The target is a bacterial acylphosphatase.

Target sequence: MNDNGEKRKALRLHGRVQGVGFRWWAQRQGERLQLRGFVRNCPDGTVEIAFAGPAAGVDEMSRLLQDGPRTARVDRVESLPEPDSLPDSFRIGGP

Starting antibody Fv: VH: QVQLVQSGAEVKKPGASVKVSCKASGYTFTIYFMHWVRQAPGQGLEWMGYINPLSGEAKYNEKFKGKATMTSDTSASTAYMELSSLRSDDTAVYYCAREASIISFYFGYWGQGTTVTVSS VL: DIVMTQSPSTLSASVGDRVTITCKASQSFDLVLAWYQQKPGKAPKLLISDADILESGVPSRFSGSGSGTEFTLTISSLQPDDFATYFCQQYVDPPLTFGQGTKLEIK

Structure prediction before any mutation:
């Protein structure tokens, strides 16, 4: 059950974040940064993302998510409770 | 300057396999994903998947799972794509393509293409 | 999968003409669309990213526009070097998909 020094984050992103390639961009960054987790569109127009991995990778992902891809506009980043478990890879869709 | 140089044309019989190489230069090979795109004769472009050279992990278009295997050799700055159990409808030009940037999935750099011909 | 449908499939035009190529998407999205030029026997060349951003070194006679389900590539004054096949590509969600291509031929 332990993550062997993994850092974790879960966030909800508000703004123009759906229909702008956000989830694919997030998957690309998650894979590049050696993170596992998920990103999904929510019915209320927000994006939920949760990720775990090396502390440097988690910190960089958190920084990137302040802006998202060029095609998005991130107006607010809301912290969510850390998830109990995450997928073994970074994928689009819920847990 | 970024260059992607692919292996030469291949002629194969049905049931054989082929391994296409893509040697990269002019950038740090492990920073960018390498994608593979095919183009059947007279047809459009079809995305096949990518390899992350840093981790060795590949992701595939569902259409090509079981057909294509993507690998890389970091010490040679070379990506590979192997096609198995070749059929005549696998006849196409196969391109390797690198992302324009690490934040996008569109392709600023392309190999010259490798023609694979499968004749019965 | 998001299906990208280009029109026309073939377009005949003369040097100096203004031409427009259309790409329709099976699902609505904004911005995450690229355009490529391909000449016979050559790899595609990136022209436009994010629907309307001209790539470095691409002539200003090329422009892109559109949103939702319809995107266009416009060449304001066609030059001899522009006779080629053009493809759009979406990068909204996997799998990446391309339009079937539009062949631009000299009249």
């Amino acid at each position: 059950m332990n993550d062997n020094g993994e850092k974790r984050k879960a966030l909800r992103l508000h703004g123009r974040v759906q229909g702008v390639g956000f989830r694919w961009w997030a998957q690309r960054q998650g894979e590049r940064l050696q993170l596992r987790g998920f990103v999904r569109n929510c019915p209320d127009g927000t994006v939920e993302i949760a990720f775990a991995g090396p502390a440097a990778g988690v910190d960089e992902m958190s920084r990137l998510l302040q802006d998202g891809p060029r095609t998005a506009r991130v107006d607010r980043v809301e912290s969510l409770p850390e998830p109990d478990s995450l997928p073994d890879s970074f994928r689009i869709g819920g847990p | 300057q970024v260059q992607l140089v692919q292996s030469g044309a291949e002629v194969k019989k049905p049931g054989a396999s082929v391994k296409v190489s893509c040697k990269a230069s002019g950038y740090t090979f492990t920073i960018y994903f390498m994608h593979w795109v095919r183009q059947a004769p007279g047809q459009g472009l079809e995305w096949m998947g990518y390899i992350n050279p840093l981790s060795g992990e590949a992701k595939y278009n569902e259409k090509f799972k079981g057909k294509a295997t993507m690998t890389s050799d970091t010490s040679a700055s070379t990506a590979y794509m192997e096609l198995s159990s070749l059929r005549s409808d696998d006849t196409a030009v196969y391109y390797c393509a690198r992302e324009a940037s690490i934040i996008s999935f569109y392709f600023g750099y392309w190999g010259q293409g490798t023609t694979v011909t499968v004749s019965s | 999968d998001i299906v990208m449908t280009q029109s026309p499939s073939t377009l005949s035009a003369s040097v100096g003409d203004r031409v427009t190529i259309t790409c329709k998407a099976s699902q609505s999205f904004d911005l995450v669309l690229a355009w490529y030029q391909q000449k016979p026997g050559k790899a595609p060349k990136l022209l436009i990213s994010d629907a309307d951003i001209l790539e470095s070194g691409v002539p200003s006679r090329f422009s892109g526009s559109g949103s939702g389900t319809e995107f266009t590539l416009t060449i304001s004054s066609l030059q001899p070097d522009d006779f080629a096949t053009y493809f759009c590509q979406q990068y909204v969600d996997p799998p990446l998909t391309f339009g079937q291509g539009t062949k631009l031929e000299i009249k």

Every structure and every verdict on binding here is computed from a model of the interface, not measured.

The first design is H:F33E/H:N52K/L:L96V (H: and L: mark the antibody's heavy and light chains, each numbered sequentially; target residues have no prefix). Beforehand, H:F33 rests against R28 and E31, H:N52 hydrogen-bonds to the E31 backbone, and L:L96 lies against W24. The design scores below the start, which remains the working design. No reliable bound structure emerges, so the cause is uncertain, though losing an aromatic ring and shortening a leucine could both weaken packing.

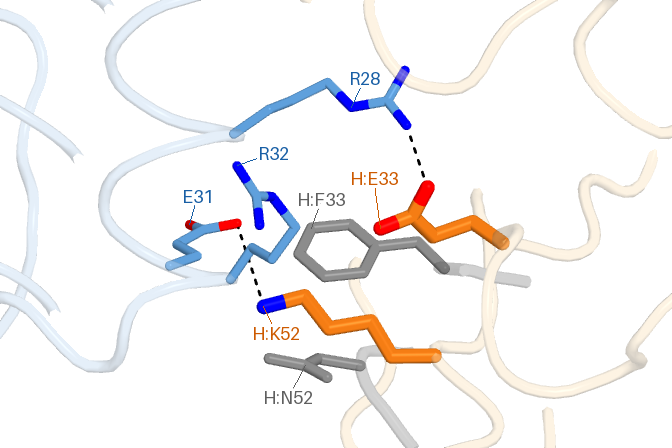
H:F33E and H:N52K near R28, E31 and R32, with old side chains in gray, new ones in orange and target residues in blue. Here and below, any dashes link polar atoms that lie close in one sampled model; the description keeps to bonds found in a majority of the models.

Next comes H:I103L/H:F105V/L:V92N. H:I103 grazes W25 and Q29, H:F105 presses on W24 and R28, and L:V92 only brushes G21 and W24. The combination is predicted to be advantageous and becomes the working design. The new heavy-chain residues keep the same partners, while L:N92 adds a hydrogen bond to the G21 backbone. Further hydrogen bonds link the H:S104 backbone to R28 and H:Y106 to R70, and H:E57 no longer sits near the like-charged E31, although H:Y50 and L:D50 lose some packing. The polar gains may explain the result, but no single substitution can take the credit.

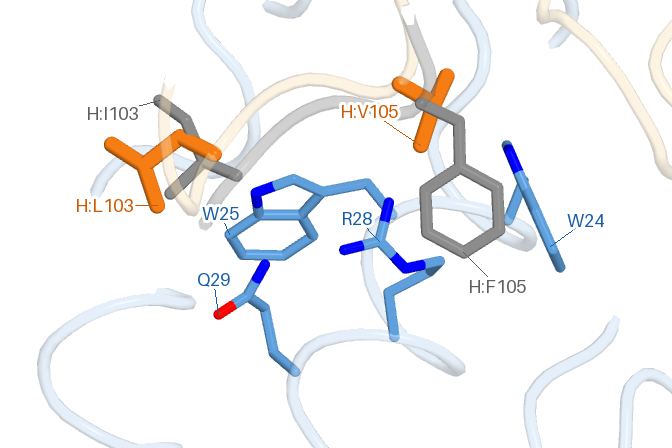
H:F105V and H:I103L beside W24, W25, R28 and Q29.

H:F33D/L:F29H replaces two phenylalanines: H:F33, now lying against R28 and R32, and L:F29, which just reaches G19. This is a far poorer predicted binder, and its placement on the target is unresolved. Aspartate might seem a natural partner for arginines, but it probably cannot replace the broad surface that a ring offers their long side chains.

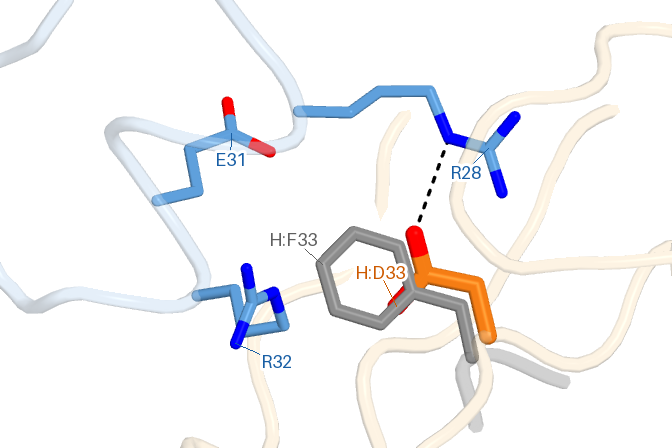
H:F33D with R28, E31 and R32.

L:D93E/L:P94G alters neighbors in CDR-L3. L:D93 forms a salt bridge with R23, and L:P94 sits against W24 and I92 of the target. The pair scores above the working design and is carried forward. In this model L:E93 only skims R23 and W24, and L:G94 only skims W24. The H:L103 backbone gains a hydrogen bond to W25 as H:S104 loses its bond to R28. These contacts do not readily explain the gain; glycine may let the loop settle differently.

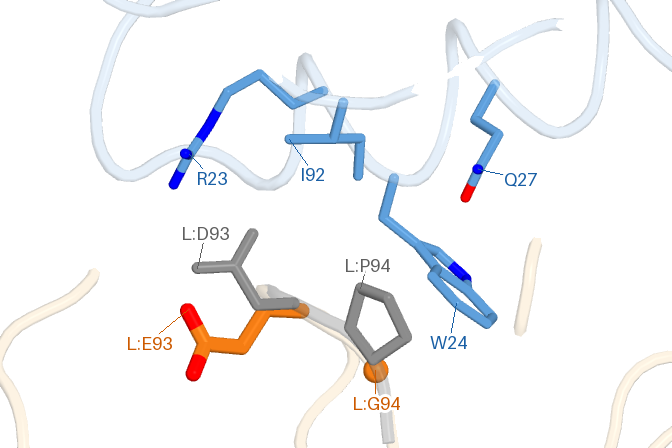
L:D93E and L:P94G near the target's R23, W24, Q27 and I92.

In L:Y91K/L:E93L, both outgoing residues make only light contact, L:Y91 with G21 and W24, and L:E93 with R23 and W24. The change is predicted to be severely damaging and yields no dependable complex. Adding a positive charge while removing a negative one plausibly suits the surroundings of R23 poorly.

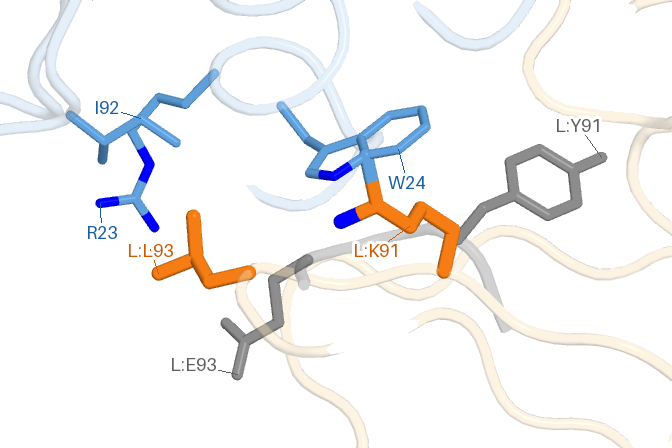
L:E93L and L:Y91K near the target's R23, W24 and I92.

H:I102P is a single substitution in CDR-H3, where the isoleucine leans on R32 and hydrogen-bonds to Q29 through its backbone. It scores below the working design and is set aside. Proline preserves the bond to Q29 but loses the packing against R32, which is the likely cost in this setting.

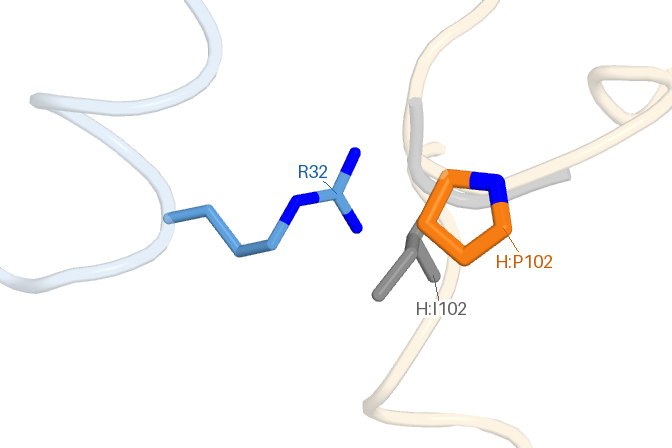
H:I102P beside R32.

H:F33W/H:L103Q changes the ring that covers R28, E31 and R32, along with a leucine that touches the target's L64 and bonds to W25 through its backbone. The result is a poorer predicted binder. H:W33 retains R28 and E31 but not R32, and H:Q103 hydrogen-bonds to W25 but gives up L64. New contacts appear, some at G19, while H:Y50 and H:V105 stop packing against R28. The larger ring may disturb the fit along the helix, or glutamine may be too polar for the patch around L64.

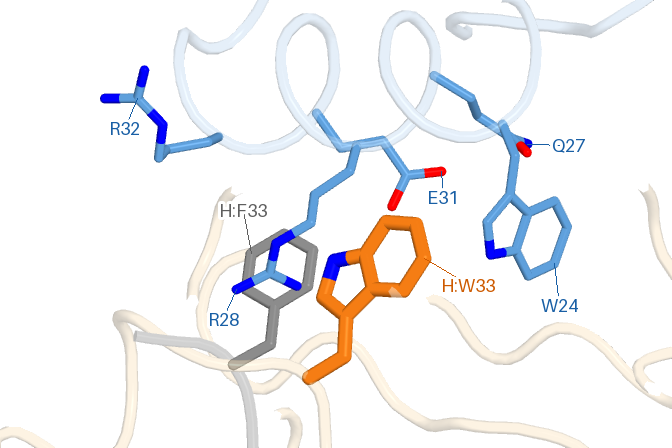
H:F33W among W24, Q27, R28, E31 and R32.

H:Y32H changes a CDR-H1 residue that has no lasting contact with the target. It is predicted to be advantageous and joins the working design. The histidine makes no lasting contact either, so the interface offers no direct explanation. An effect on the loop that presents H:F33 is one possibility.

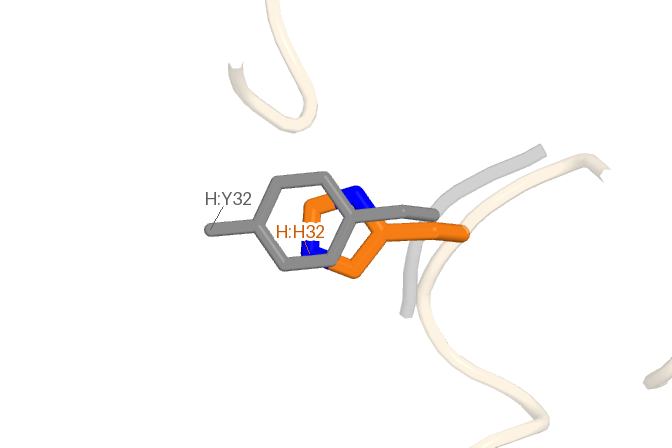
H:Y32H, with no target residue close enough to draw.

H:V105L/L:N92R enlarges two residues: H:V105, which lies against W24 and R28, and L:N92, which bonds to the G21 backbone. The design scores far below the working design, and no trustworthy binding arrangement is found. Arginine would bring bulk and positive charge near R23, and leucine may fit less well than valine, but their effects cannot be separated.

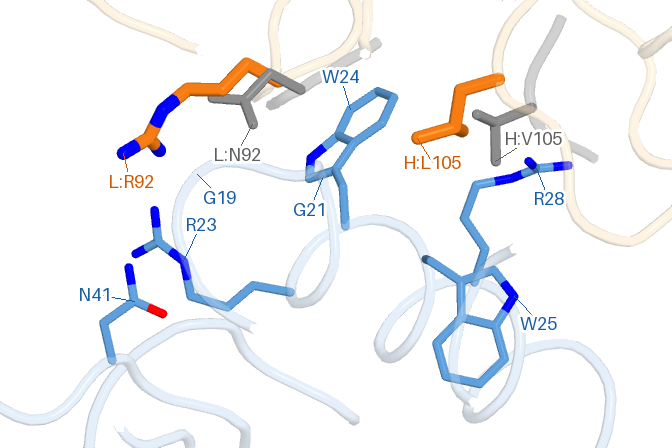
L:N92R and H:V105L with G19, G21, R23, W24, W25 and R28.

In H:M34I/H:I102P/H:S104K, only H:I102 is in steady contact beforehand, with Q29 and R32. This is a better predicted binder, and all three substitutions are kept. H:P102 now holds both the backbone bond to Q29 and the packing on R32, while H:I34 and H:K104 make no steady contact. At R70, L:I53 gains packing and H:Y106 loses its hydrogen bond. Since proline alone was unfavorable earlier, its fit seems to depend on its surroundings, which now include H:H32, H:I34 and H:K104.

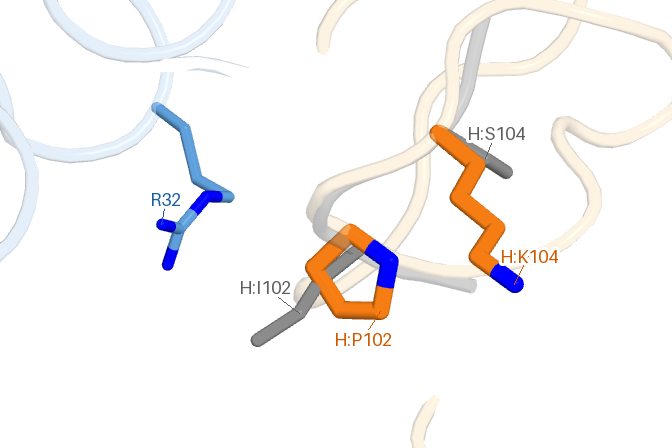
H:I102P and H:S104K with R32.

H:F33L/H:L54I keeps both positions hydrophobic. H:F33 spans R28, E31 and R32, and H:L54 rests on Q34. The pair is predicted to be strongly damaging. H:L33 reaches only R28, H:I54 scarcely meets Q34, and the backbone bond from H:L103 to W25 disappears. Hydrophobic character alone appears insufficient here, with side-chain shape deciding how much of the target is covered.

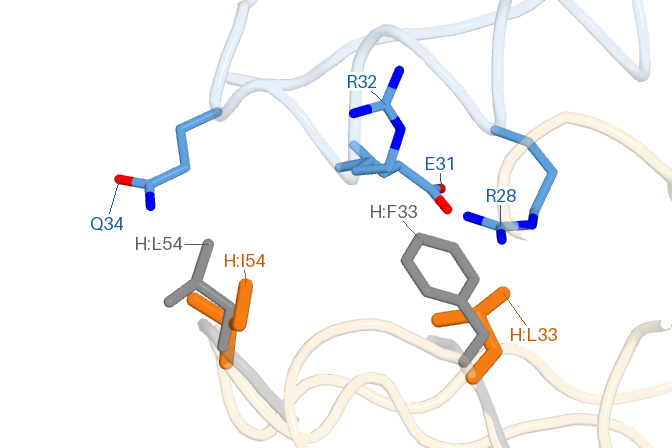
H:F33L and H:L54I beside R28, E31, R32 and Q34.

H:Y50D/H:E99L/L:D30Y spans three loops. H:Y50 lies against W24, R28 and E31 and hydrogen-bonds to E31, H:E99 grazes R28, and L:D30 shares a backbone-to-backbone hydrogen bond with G19. The design scores below the working design. H:D50 forms a salt bridge with R28, H:L99 has no steady contact, and L:Y30 keeps the G19 bond while adding packing on R16 and V20. H:K59 also comes up against the like-charged R28. The new contacts probably do not repay the loss of those made by H:Y50.

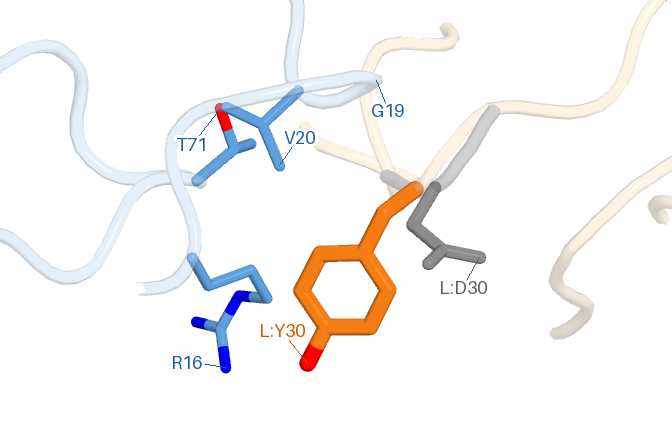
L:D30Y near R16, G19, V20 and T71.

L:I53V/L:Y91N/L:L96K acts on the light chain, where L:I53 touches R70, L:Y91 brushes G21 and W24, and L:L96 sits against W24. It is a much poorer predicted binder, without a well-defined complex. A likely liability is the charged lysine placed where leucine met the tryptophan ring, though removing L:Y91 may matter too.

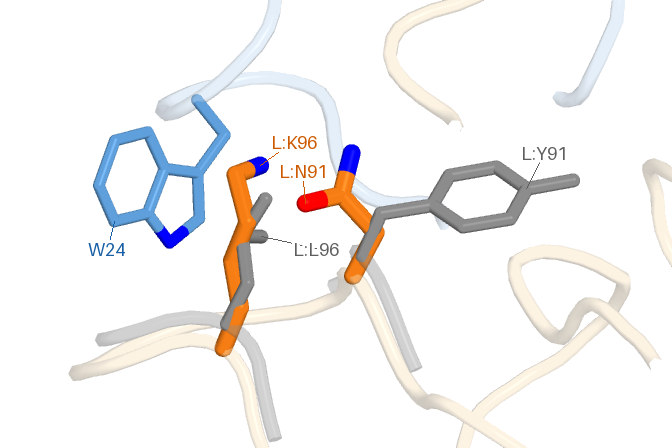
L:L96K and L:Y91N beside W24.

Another design combines H:L103W/L:D30E/L:D50Y. H:L103 engages W25 and L64, L:D30 bonds to the G19 backbone, and L:D50 lies against R70 and T71, forming a salt bridge with R70. It scores far below the working design. The model cannot place it with confidence, but tyrosine necessarily forfeits the salt bridge, and tryptophan may be too large for the space beside W25.

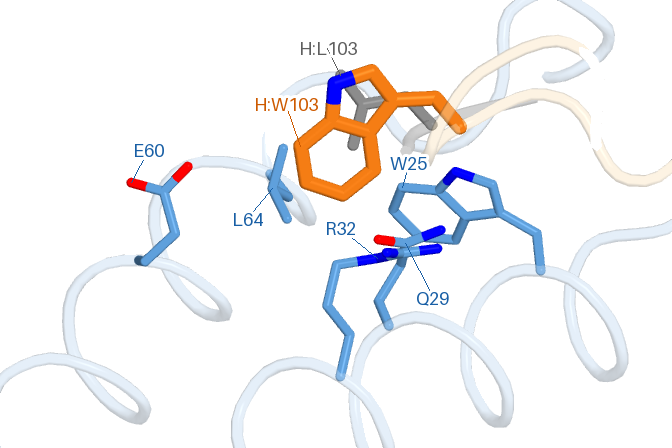
H:L103W among W25, Q29, R32, E60 and L64.

H:I31V/H:F33M/H:Y50D replaces H:I31, which just reaches R32, together with H:F33 and H:Y50, the aromatic pair covering R28 and E31. The set is predicted to be highly damaging. H:V31 stays marginal, and H:M33 keeps R28 and E31 but loses R32. H:D50 again pairs with R28, but here it also sits near the negative E31. With opposite charges so close together on the helix, an acid attracted by one risks repulsion from the other, whereas tyrosine can engage both.

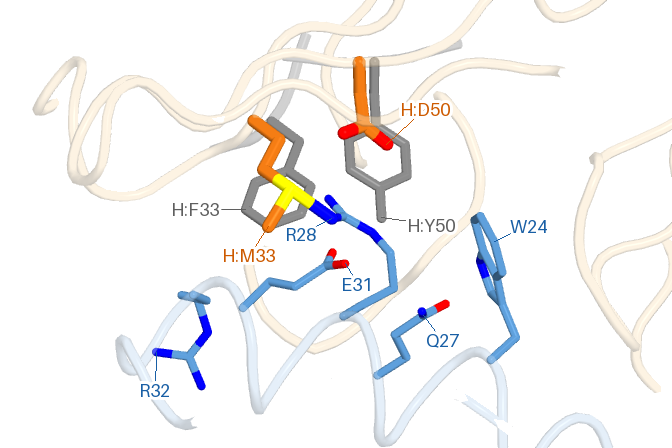
H:F33M and H:Y50D with W24, Q27, R28, E31 and R32.

In L:L31G/L:Y91A/L:N92E, the outgoing L:L31 rests on T71, L:Y91 skims G21 and W24, and L:N92 bonds to the G21 backbone. The design is a poorer predicted binder. L:E92 nevertheless touches G19, hydrogen-bonds to the V20 and G21 backbones and forms a salt bridge with R23, and the H:K104 backbone gains a bond to R28. L:G31 and L:A91 make only faint contact. Trimming these two side chains may cost more in packing or loop support than the glutamate returns.

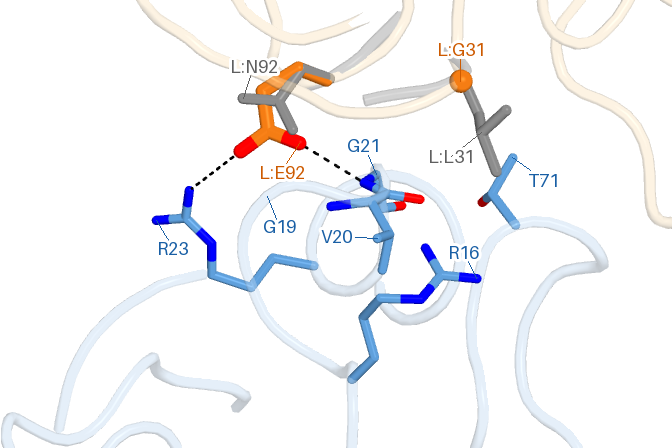
L:N92E and L:L31G near R16, G19, V20, G21, R23 and T71.

L:L31F/L:L96V exchanges two leucines, which lie against T71 and W24 respectively. It scores far below the working design. L:F31 extends to R16 and V20 while keeping T71, and L:V96 still meets W24. Elsewhere, however, H:L54 loses Q34, H:P102 loses R32, and H:K104 approaches the like-charged R70. This suggests that the antibody shifts as a whole, so that a local gain comes at the heavy chain's expense.

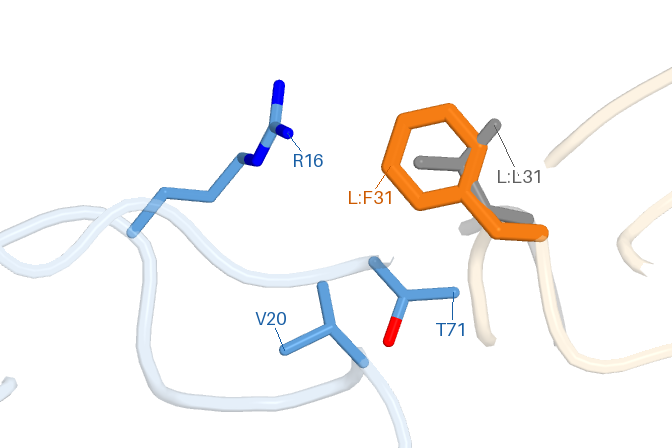
L:L31F beside R16, V20 and T71.

The best design overall is therefore the working design carrying H:Y32H/H:M34I/H:I102P/H:I103L/H:S104K/H:F105V and L:V92N/L:D93E/L:P94G. It is a far better predicted binder than the start, and its interface is modeled with confidence.

Its sequence: VH: QVQLVQSGAEVKKPGASVKVSCKASGYTFTIHFIHWVRQAPGQGLEWMGYINPLSGEAKYNEKFKGKATMTSDTSASTAYMELSSLRSDDTAVYYCAREASPLKVYFGYWGQGTTVTVSS VL: DIVMTQSPSTLSASVGDRVTITCKASQSFDLVLAWYQQKPGKAPKLLISDADILESGVPSRFSGSGSGTEFTLTISSLQPDDFATYFCQQYNEGPLTFGQGTKLEIK

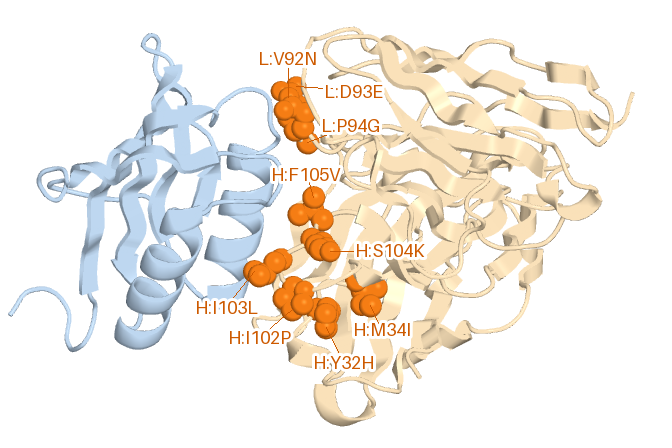
The whole final complex, with the target in pale blue, the antibody in pale orange and side chains that differ from the start as orange spheres.

Against this target, the predictions favor close-fitting aromatic cover of the helix that bears W24, R28, E31 and R32. H:F33 and H:Y50 supply it, while H:N52 and H:K59 add a hydrogen bond and a salt bridge at E31. Every design replacing either ring scores lower, although each also carries other substitutions. W24 is best served by hydrophobic neighbors, including H:W47, H:V105 and L:L96. In CDR-H3, H:P102 and H:L103 pair backbone hydrogen bonds with nonpolar packing on R32 and L64, provided the proline has suitable surroundings, and H:L54 extends the cover to Q34.

Along the rest of the site, the predictions favor acids facing the arginines: L:D50 at R70, and L:E93, which forms a salt bridge with R23 in the final model. They also favor hydrogen bonds from L:D30 and L:N92 to the backbone at G19 and G21, and medium-sized aliphatic residues, L:L31, L:V32 and L:I53, around V20, R70 and T71.

The changes to avoid, judging from designs with several substitutions at once, are acids in place of the heavy-chain rings, positive charges at L:91, L:92 or L:96, removal of L:Y91 despite its light contact, and resizing of the interface leucines. An added salt bridge or a larger side chain is not enough by itself; the predictions favor designs that keep both chains seated on the target together.